Nanobody mutations against a Flavobacteriales dihydroneopterin aldolase

Target, 7,8-dihydroneopterin aldolase from unclassified Flavobacteriales (possibly one domain of the protein): MGKIIVRDITTYAYHGCLPSEKKIGGIYKTTLWIQGDFSESEIEDDLNKTIDYEEVSEIVVSEMNKSSDLIENVGRRIIEKMMVNFPNIKKLKVKVVKIKPPINADVPQVEYIIKKKR

Starting binder, a 125-residue nanobody (VHH): DVQLVESGGGLVNPGGSLRLSCAASGRLFKYSAMGWFRQAPGKEREFVVAISSNGNTNDAVSLEGRFTISRDNAKNTVYLQINSLRPEDTAVYYCASKDIYGGPATPREELYAYWGQGTLVTVSS

Predicted starting complex, target first:
């Protein structure tokens, strides 16, 4: 069973509870670890038998465009939409990174990780 | 990578109008902020106008609202409407996009990653 990793899909988005977060926004990075049976695409060199990386990116970007108070909410929306759109996924891990969160501490990023299996 | 192709440049009389088009590749176009820049002979390239993925615009104040950006996501196209053309508007006009999805319609040239070849607008008397 093969693994495809789509790393650091970078979006500017408006998540968070603070008014400044909703108005000014910030940088977010999303990574997906996708496990499934890709044996047909390995043998047949057929894009239709594997994961289309542009389609994955579009799912992530479209969900990141929907402002949320919590990155946990965004992460859940992404992983659920991935599982619906790609029935052949066996295991999926999604990490959402919020760069330079606006807190009164020297914290360069906050990460949320969610996993789902079929 | 995004490919950008400008069109619609040409020779126009002062006071006239012109509409430039920028065709973009890829299904993620609707998530990209887009901008128009121009470079007149002997001058630095300068910001004209930009539009965010959400439709918010940022216009160069010195251009007095004569330049309007719009987008058609179904056609993967950005437009620049230029009204009340003046000889000083003679320039090569460039379409540009960022490599980060979303975000504000920035005037900062260094934040744009993908550029078209440009289209020449000449305003004569």
């Amino acid at each position: 069973m093969g693994k495809i990793i789509v790393r650091d899909i970078t979006t500017y988005a408006y998540h968070g509870c603070l008014p400044s977060e909703k108005k000014i926004g910030g940088i977010y990075k999303t990574t997906l670890w996708i496990q499934g049976d890709f044996s047909e695409s390995e043998i047949e060199d057929d894009l239709n038998k594997t994961i289309d990386y542009e389609e994955v990116s579009e799912i992530v970007v479209s969900e990141m465009n929907k402002s949320s108070d919590l990155i946990e909410n965004v992460g859940r929306r992404i992983i659920e939409k991935m599982m619906v759109n790609f029935p052949n996924i066996k295991k999926l891990k999604v990490k959402v990174v919020k760069i330079k969160p606006p807190i009164n501490a020297d914290v360069p990023q906050v990460e949320y990780i969610i996993k789902k299996k079929r | 990578d995004v490919q950008l192709v400008e069109s619609g440049g040409g020779l126009v009389n002062p006071g006239g109008s012109l509409r430039l088009s920028c065709a973009a590749s890829g299904r993620l176009f609707k998530y990209s902020a887009m901008g128009w820049f121009r470079q007149a002979p002997g001058k630095e390239r300068e910001f004209v106008v930009a539009i965010s993925s959400n439709g918010n615009t940022n216009d160069a104040v010195s251009l007095e609202g004569r330049f309007t950006i719009s987008r058609d996501n179904a056609k993967n196209t950005v437009y620049l409407q230029i009204n009340s053309l003046r000889p000083e508007d003679t320039a090569v006009y460039y379409c540009a996009s960022k490599d980060i999805y979303g975000g504000p319609a920035t005037p900062r040239e260094e934040l744009y990653a993908y550029w078209g070849q440009g289209t020449l607008v000449t305003v004569s008397s």

The site combined a helix and a strand of the target. The nanobody's CDR1 lay against the helix, touching target residues E54, S57, E58, V61 and S62. Its CDR3 ran along the strand at T10, T11 and Y12 and also reached V61. Positions are numbered sequentially along each chain, without an antibody numbering scheme.

All structures and outcomes here were computed, and none was measured. Each mutant was made from, and compared with, the best design up to that point, called the template. Mutated residues always belong to the nanobody.

Mutant 1, K30Y+P104M. In CDR1, K30 formed a salt bridge with target E58, and in CDR3, P104 rested against target Y12. The pair was expected to hurt binding severely, and the template was kept. The mutant could not be placed on the target with confidence, so its contacts were unknown. Tyrosine cannot supply lysine's positive charge, and methionine lacks proline's backbone restraint. Either loss could have been responsible.

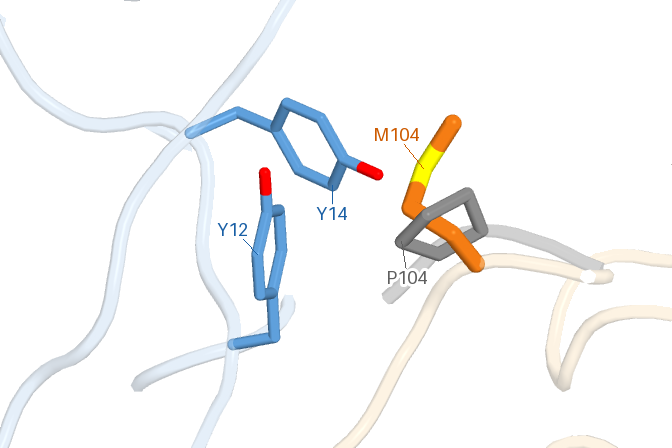
P104M near target Y12 and Y14, with the mutant laid onto the template's pose, the old side chain in gray, the new one in orange and target residues in blue. The close-ups each come from a single predicted structure, whose polar contacts are dashed; the text goes by what most predictions agree on, which may be fewer bonds.

Mutant 2, R27T+Y31F. Both positions are in CDR1. R27 lay against target E54, made a backbone hydrogen bond to it and paired with E58, while Y31 covered target E58, V61 and S62. Predicted binding was reduced, and neither mutation was kept. Again no reliable pose emerged. Removing an arginine from an acidic stretch of helix was a plausible cause, but this mutant could not separate that from the loss of the tyrosine hydroxyl.

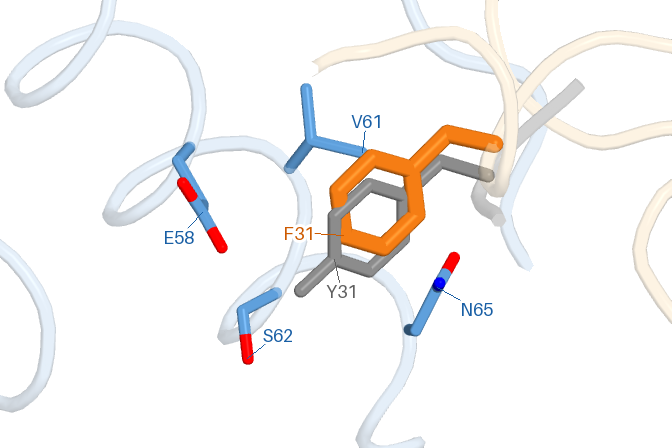
Y31F beside target E58, V61, S62 and N65.

Mutant 3, G103M. This CDR3 glycine only grazed target Y12 and Y14, the latter in a loop. The mutation was expected to enhance affinity, and the mutant became the template. M103 settled against Y12 and nanobody I100 gained contact with target I27, although nanobody Y101 lost its backbone hydrogen bond to T10. A flexible, nonpolar side chain suits an aromatic surface, and covering Y12 probably outweighed the lost bond.

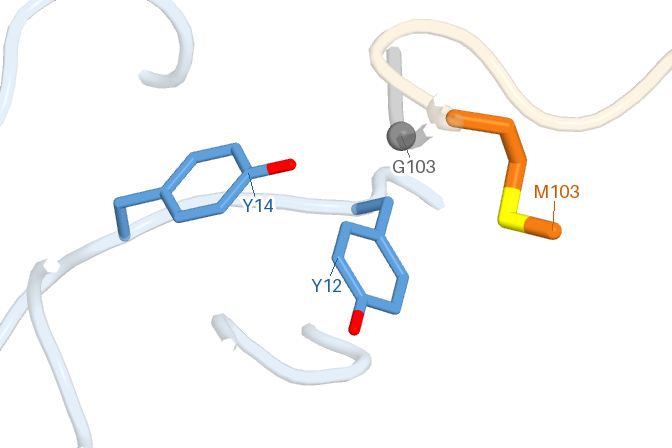
G103M with target Y12 and Y14.

Mutant 4, Y31F+G102L. In the new template, Y31 touched target V61 and S62, and G102 in CDR3 made only glancing contact with target Y12 and Y14. Together the mutations improved predicted binding, and both were carried forward. F31 touched E58 as well as V61 and S62, and L102 reached V61, M64 and N65 on the target helix. Elsewhere in the nanobody, K30 leaned on E58, and Y101 regained its bond to T10 and touched T11. Leucine appeared to fill a partly hydrophobic space that glycine had left empty, though this mutant alone could not assign the gain to either mutation.

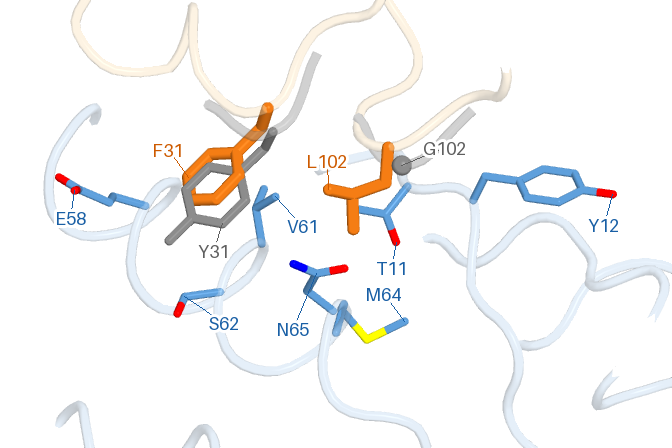
Y31F+G102L among target T11, Y12, E58, V61, S62, M64 and N65.

Mutant 5, F31I+Y101W. F31 lay across target E58, V61 and S62. Y101, in CDR3, made backbone-to-backbone hydrogen bonds with target T10 and Y12 and touched T11 and V61. This combination was expected to reduce affinity sharply and was dropped. W101 kept those interactions and also pressed against T10, but I31 had no lasting contact with the target. Nanobody R27 lost its contact with E54 and its salt bridges to target D52 and E58. The pattern suggested that CDR1 had loosened from the helix, whether because isoleucine reached it poorly or because the larger tryptophan shifted the fit.

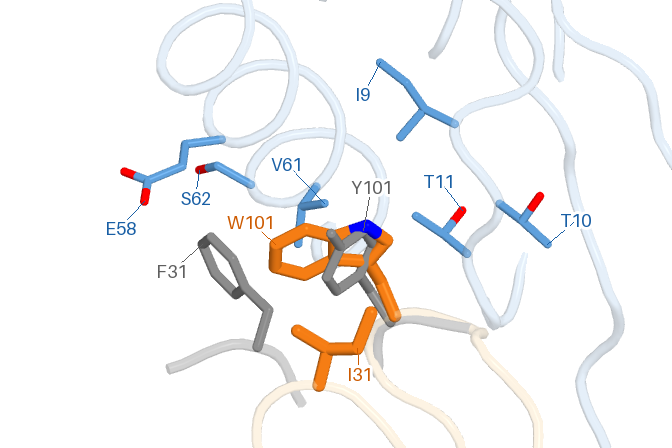
F31I+Y101W with target I9, T10, T11, E58, V61 and S62.

Mutant 6, K98P. K98, at the base of CDR3, had no persistent contact with the target. Proline here was expected to help, and it joined the template. P98 made no persistent contact either, so the interface did not explain the gain. Proline may have steadied the loop in its bound shape, or removing the lysine's charge may have mattered.

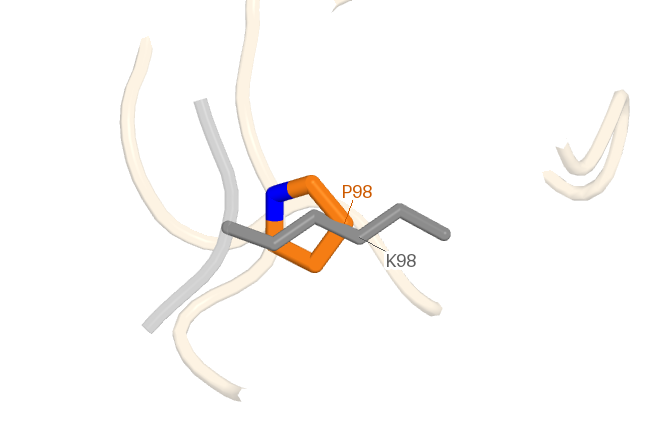
K98P, with no target residue near enough to be drawn.

Mutant 7, I100V. I100, in CDR3, sat against the target strands at T10, T11, Y12 and I27. Predicted binding was essentially unchanged, so the template retained isoleucine. V100 touched the same residues. Both side chains are nonpolar and branched at the beta carbon, and isoleucine's extra carbon apparently added little.

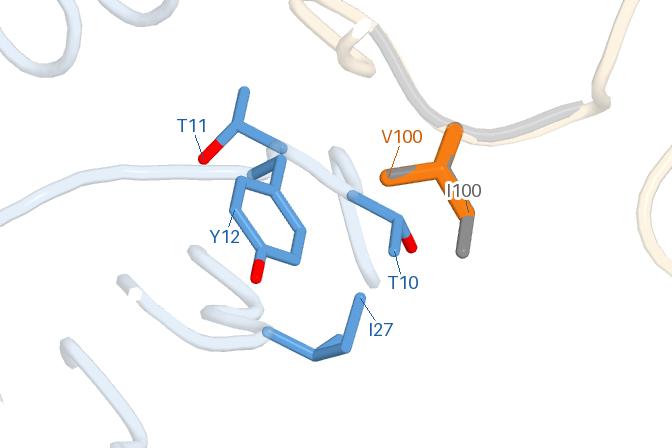
I100V against target T10, T11, Y12 and I27.

Mutant 8, F31L. The phenylalanine ring spanned target E58, V61 and S62. Leucine was expected to hurt binding and was not adopted. L31 still touched E58 and V61 but no longer S62. Together with the disengaged isoleucine of mutant 5, this suggested that a broad, flat ring covered the helix better than a branched aliphatic side chain.

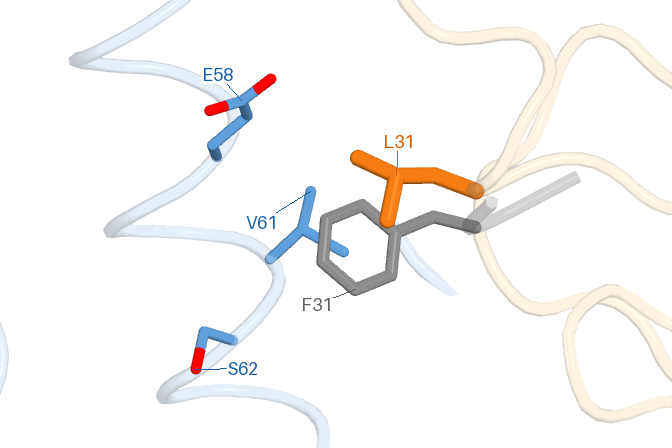
F31L facing target E58, V61 and S62.

Mutant 9, Y101T. Y101 paired its backbone with target T10 and Y12 and made contact with T11 and V61. Predicted binding was greatly reduced, and the template stood. T101 kept the bond to Y12 and the contact with V61, but it lost T11, and a side-chain hydrogen bond to the T10 backbone replaced the backbone-to-backbone one. Nanobody L102 picked up Y12, while F31 lost E58. Threonine was probably too small to fill the space between strand and helix, and its new hydrogen bond did not compensate.

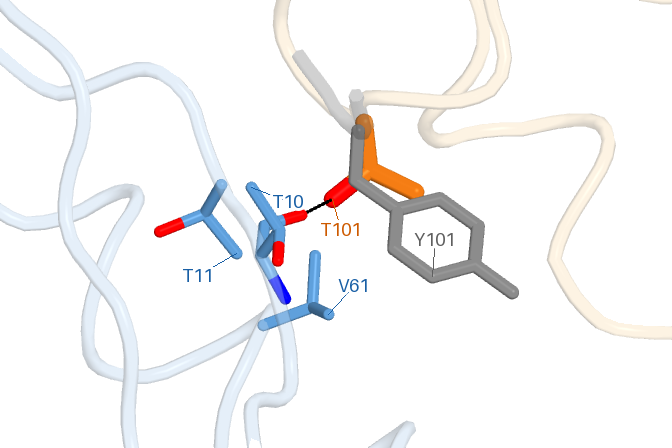
Y101T next to target T10, T11 and V61.

Mutant 10, F31Y. This reversed one mutation from mutant 4, at the ring that touched target E58, V61 and S62. Little change in affinity was expected, and F31 stayed. Y31 touched E58 and V61 but not S62. Since leucine had lost the same contact and fared worse, the aromatic ring seemed to matter more than S62 itself. The result also pointed to G102L as the main gain in mutant 4 and R27T as the main loss in mutant 2, although those templates differed from this one.

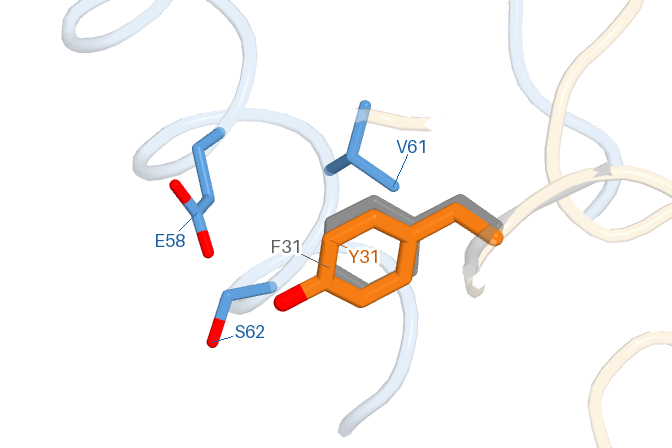
F31Y alongside target E58, V61 and S62.

Mutant 11, L102V. L102 bridged T11 on the target strand and V61, M64 and N65 on the helix. The substitution was expected to reduce affinity, so leucine remained. V102 kept T11 and N65 but lost V61 and M64, and nanobody F31 lost E58. The shorter side chain apparently fell short of the most hydrophobic part of this patch. Removing one carbon had been tolerated at position 100, but here length seemed to count.

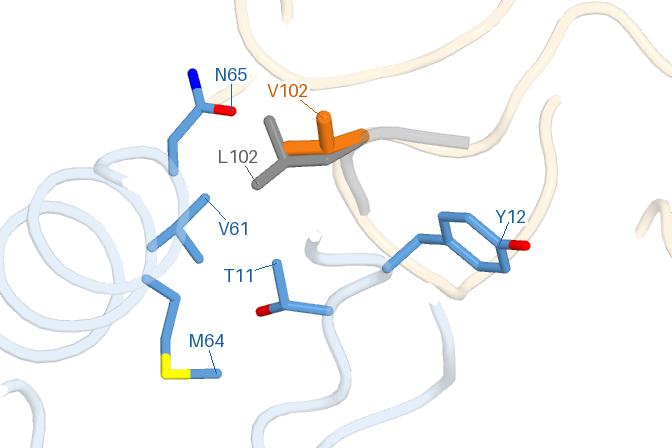
L102V with target T11, Y12, V61, M64 and N65.

Mutant 12, Y101R. The tyrosine lay on target T11 and V61, with its backbone bonded to T10 and Y12. With arginine, predicted binding was reduced, and the template was retained. R101 preserved the backbone bonds and the V61 contact but lost T11. Backbone pairing alone was therefore not enough. Arginine's long chain may have replaced some of the ring's bulk, which would explain why it cost less than threonine, but its charge found no salt-bridge partner on the target.

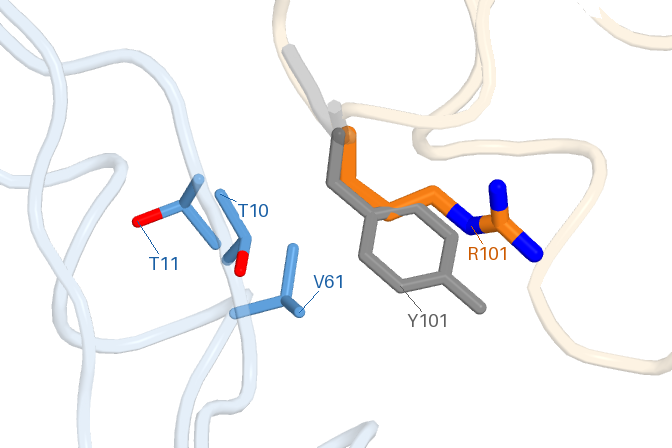
Y101R near target T10, T11 and V61.

Mutant 13, P104I. P104 rested on the target's Y12. Isoleucine was expected to hurt binding badly and was discarded. The prediction gave no trustworthy pose from which to read new contacts. Both mutants that replaced this proline, here and in mutant 1, had suffered large losses despite supplying a hydrophobic side chain. Proline probably held CDR3 in shape as well as contacting the tyrosine.

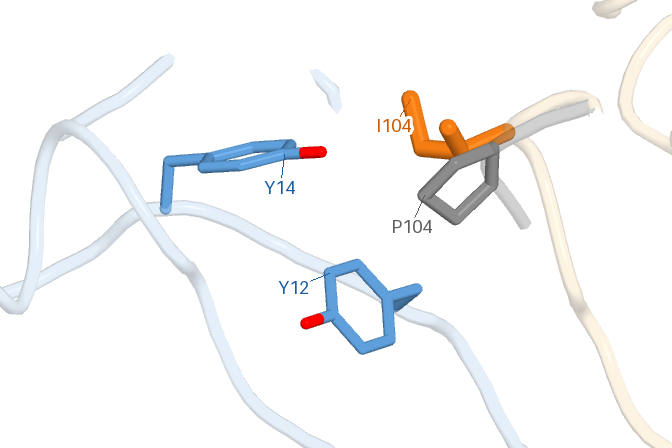
P104I near target Y12 and Y14, with the mutant superimposed on the template's pose.

Mutant 14, F31Y+L102K. F31 contacted target E58, V61 and S62, and L102 contacted target T11, V61, M64 and N65. The pair was expected to reduce affinity, and neither mutation went forward. Y31 touched E58 and V61, as in mutant 10, while K102 kept T11 and V61 but lost M64 and N65. Because F31Y alone had been neutral, lysine was the likely cause. It had the length that valine lacked, but its charged tip probably suited this patch poorly.

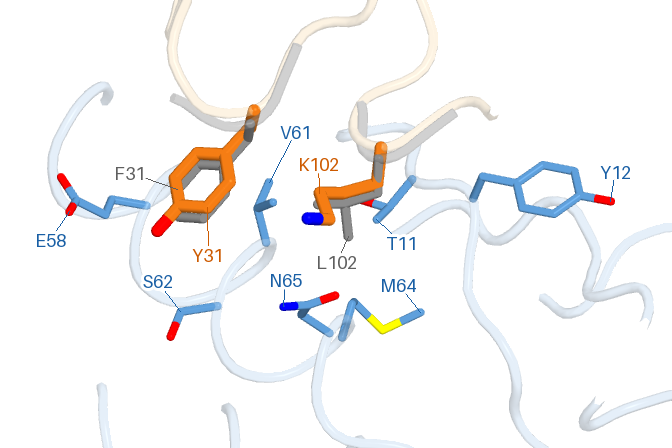
F31Y+L102K amid target T11, Y12, E58, V61, S62, M64 and N65.

Mutant 15, M103F. M103 lay against target Y12. The exchange left predicted binding about the same, and methionine stayed in the template. F103 also lay against Y12. The position seemed to benefit from a sizeable nonpolar side chain, with no added advantage from an aromatic one.

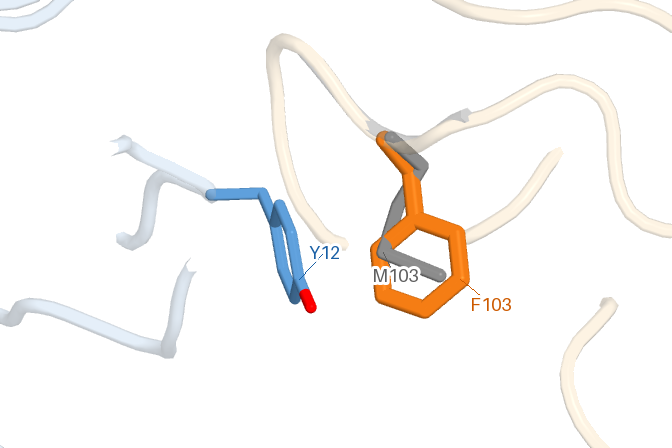
M103F beside target Y12.

Mutant 16, L28Y. L28, in CDR1, nestled against E54, S57 and E58 of the target helix. Tyrosine was expected to hurt, and the template was kept. Y28 touched E54 and S57 and formed a hydrogen bond to S57, but it lost E58, and nanobody F31 lost S62. The larger ring may have disturbed the seating of CDR1 by more than the new bond could repay.

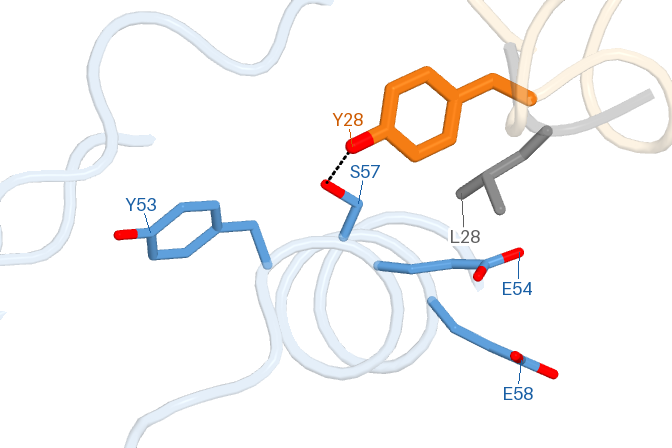
L28Y with target Y53, E54, S57 and E58.

Mutant 17, L28I. The leucine touched target E54, S57 and E58. Predicted binding was effectively unchanged, and L28 was retained. I28 made the same contacts, suggesting that this spot suited a medium-sized aliphatic side chain regardless of where it branched.

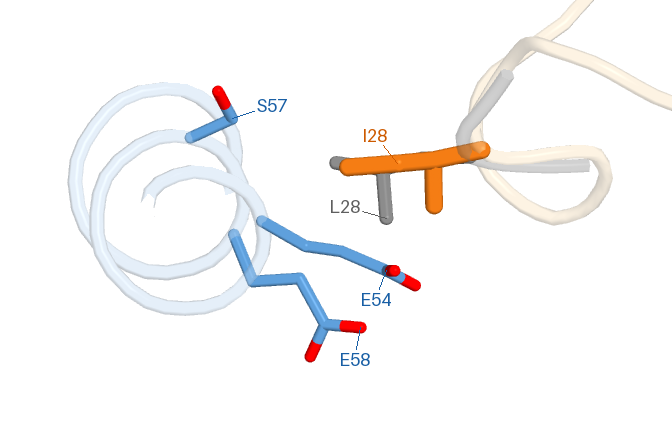
L28I against target E54, S57 and E58.

The best design was mutant 6, which carried Y31F+K98P+G102L+G103M relative to the start. Its predicted binding was greatly improved over the starting nanobody, and its interface was modelled with confidence.

Final sequence: DVQLVESGGGLVNPGGSLRLSCAASGRLFKFSAMGWFRQAPGKEREFVVAISSNGNTNDAVSLEGRFTISRDNAKNTVYLQINSLRPEDTAVYYCASPDIYLMPATPREELYAYWGQGTLVTVSS

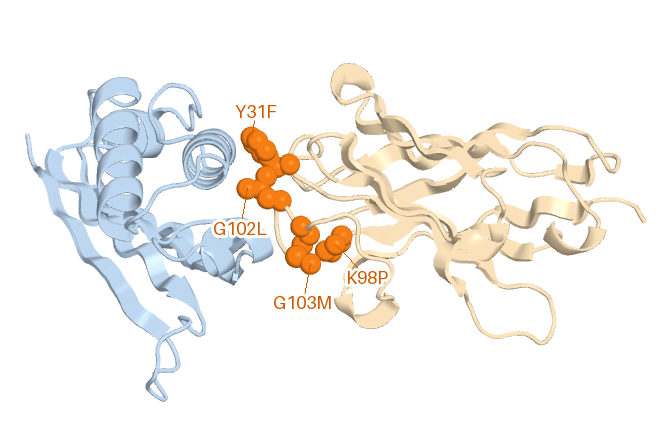
The whole final complex, with the target in pale blue, the nanobody in pale orange and the side chains that differ from the start as orange spheres.

Overall, the predictions favored a binder that paired its CDR3 backbone with target T10 and Y12 and filled the space between that strand and the helix with side chains. Tyrosine at 101 and leucine at 102 did best there, both touching target T11 and V61, with the leucine extending to M64 and N65. Smaller or positively charged replacements were disfavored at both positions. Around target Y12, the predictions favored isoleucine or valine at 100, methionine or phenylalanine at 103, and proline at 104. Proline was also preferred to lysine at 98, away from the interface.

Along the target helix, the predictions favored leucine or isoleucine over tyrosine at nanobody position 28, and phenylalanine or tyrosine over aliphatic side chains at 31. K30 paired with target E58 in the final design. Both K30 and R27 looked worth keeping near this acidic surface, though neither was mutated alone and R27 was not among the final contacts. The changes most clearly to avoid were replacing P104 and giving up the packing of Y101 or L28 in exchange for a side-chain hydrogen bond.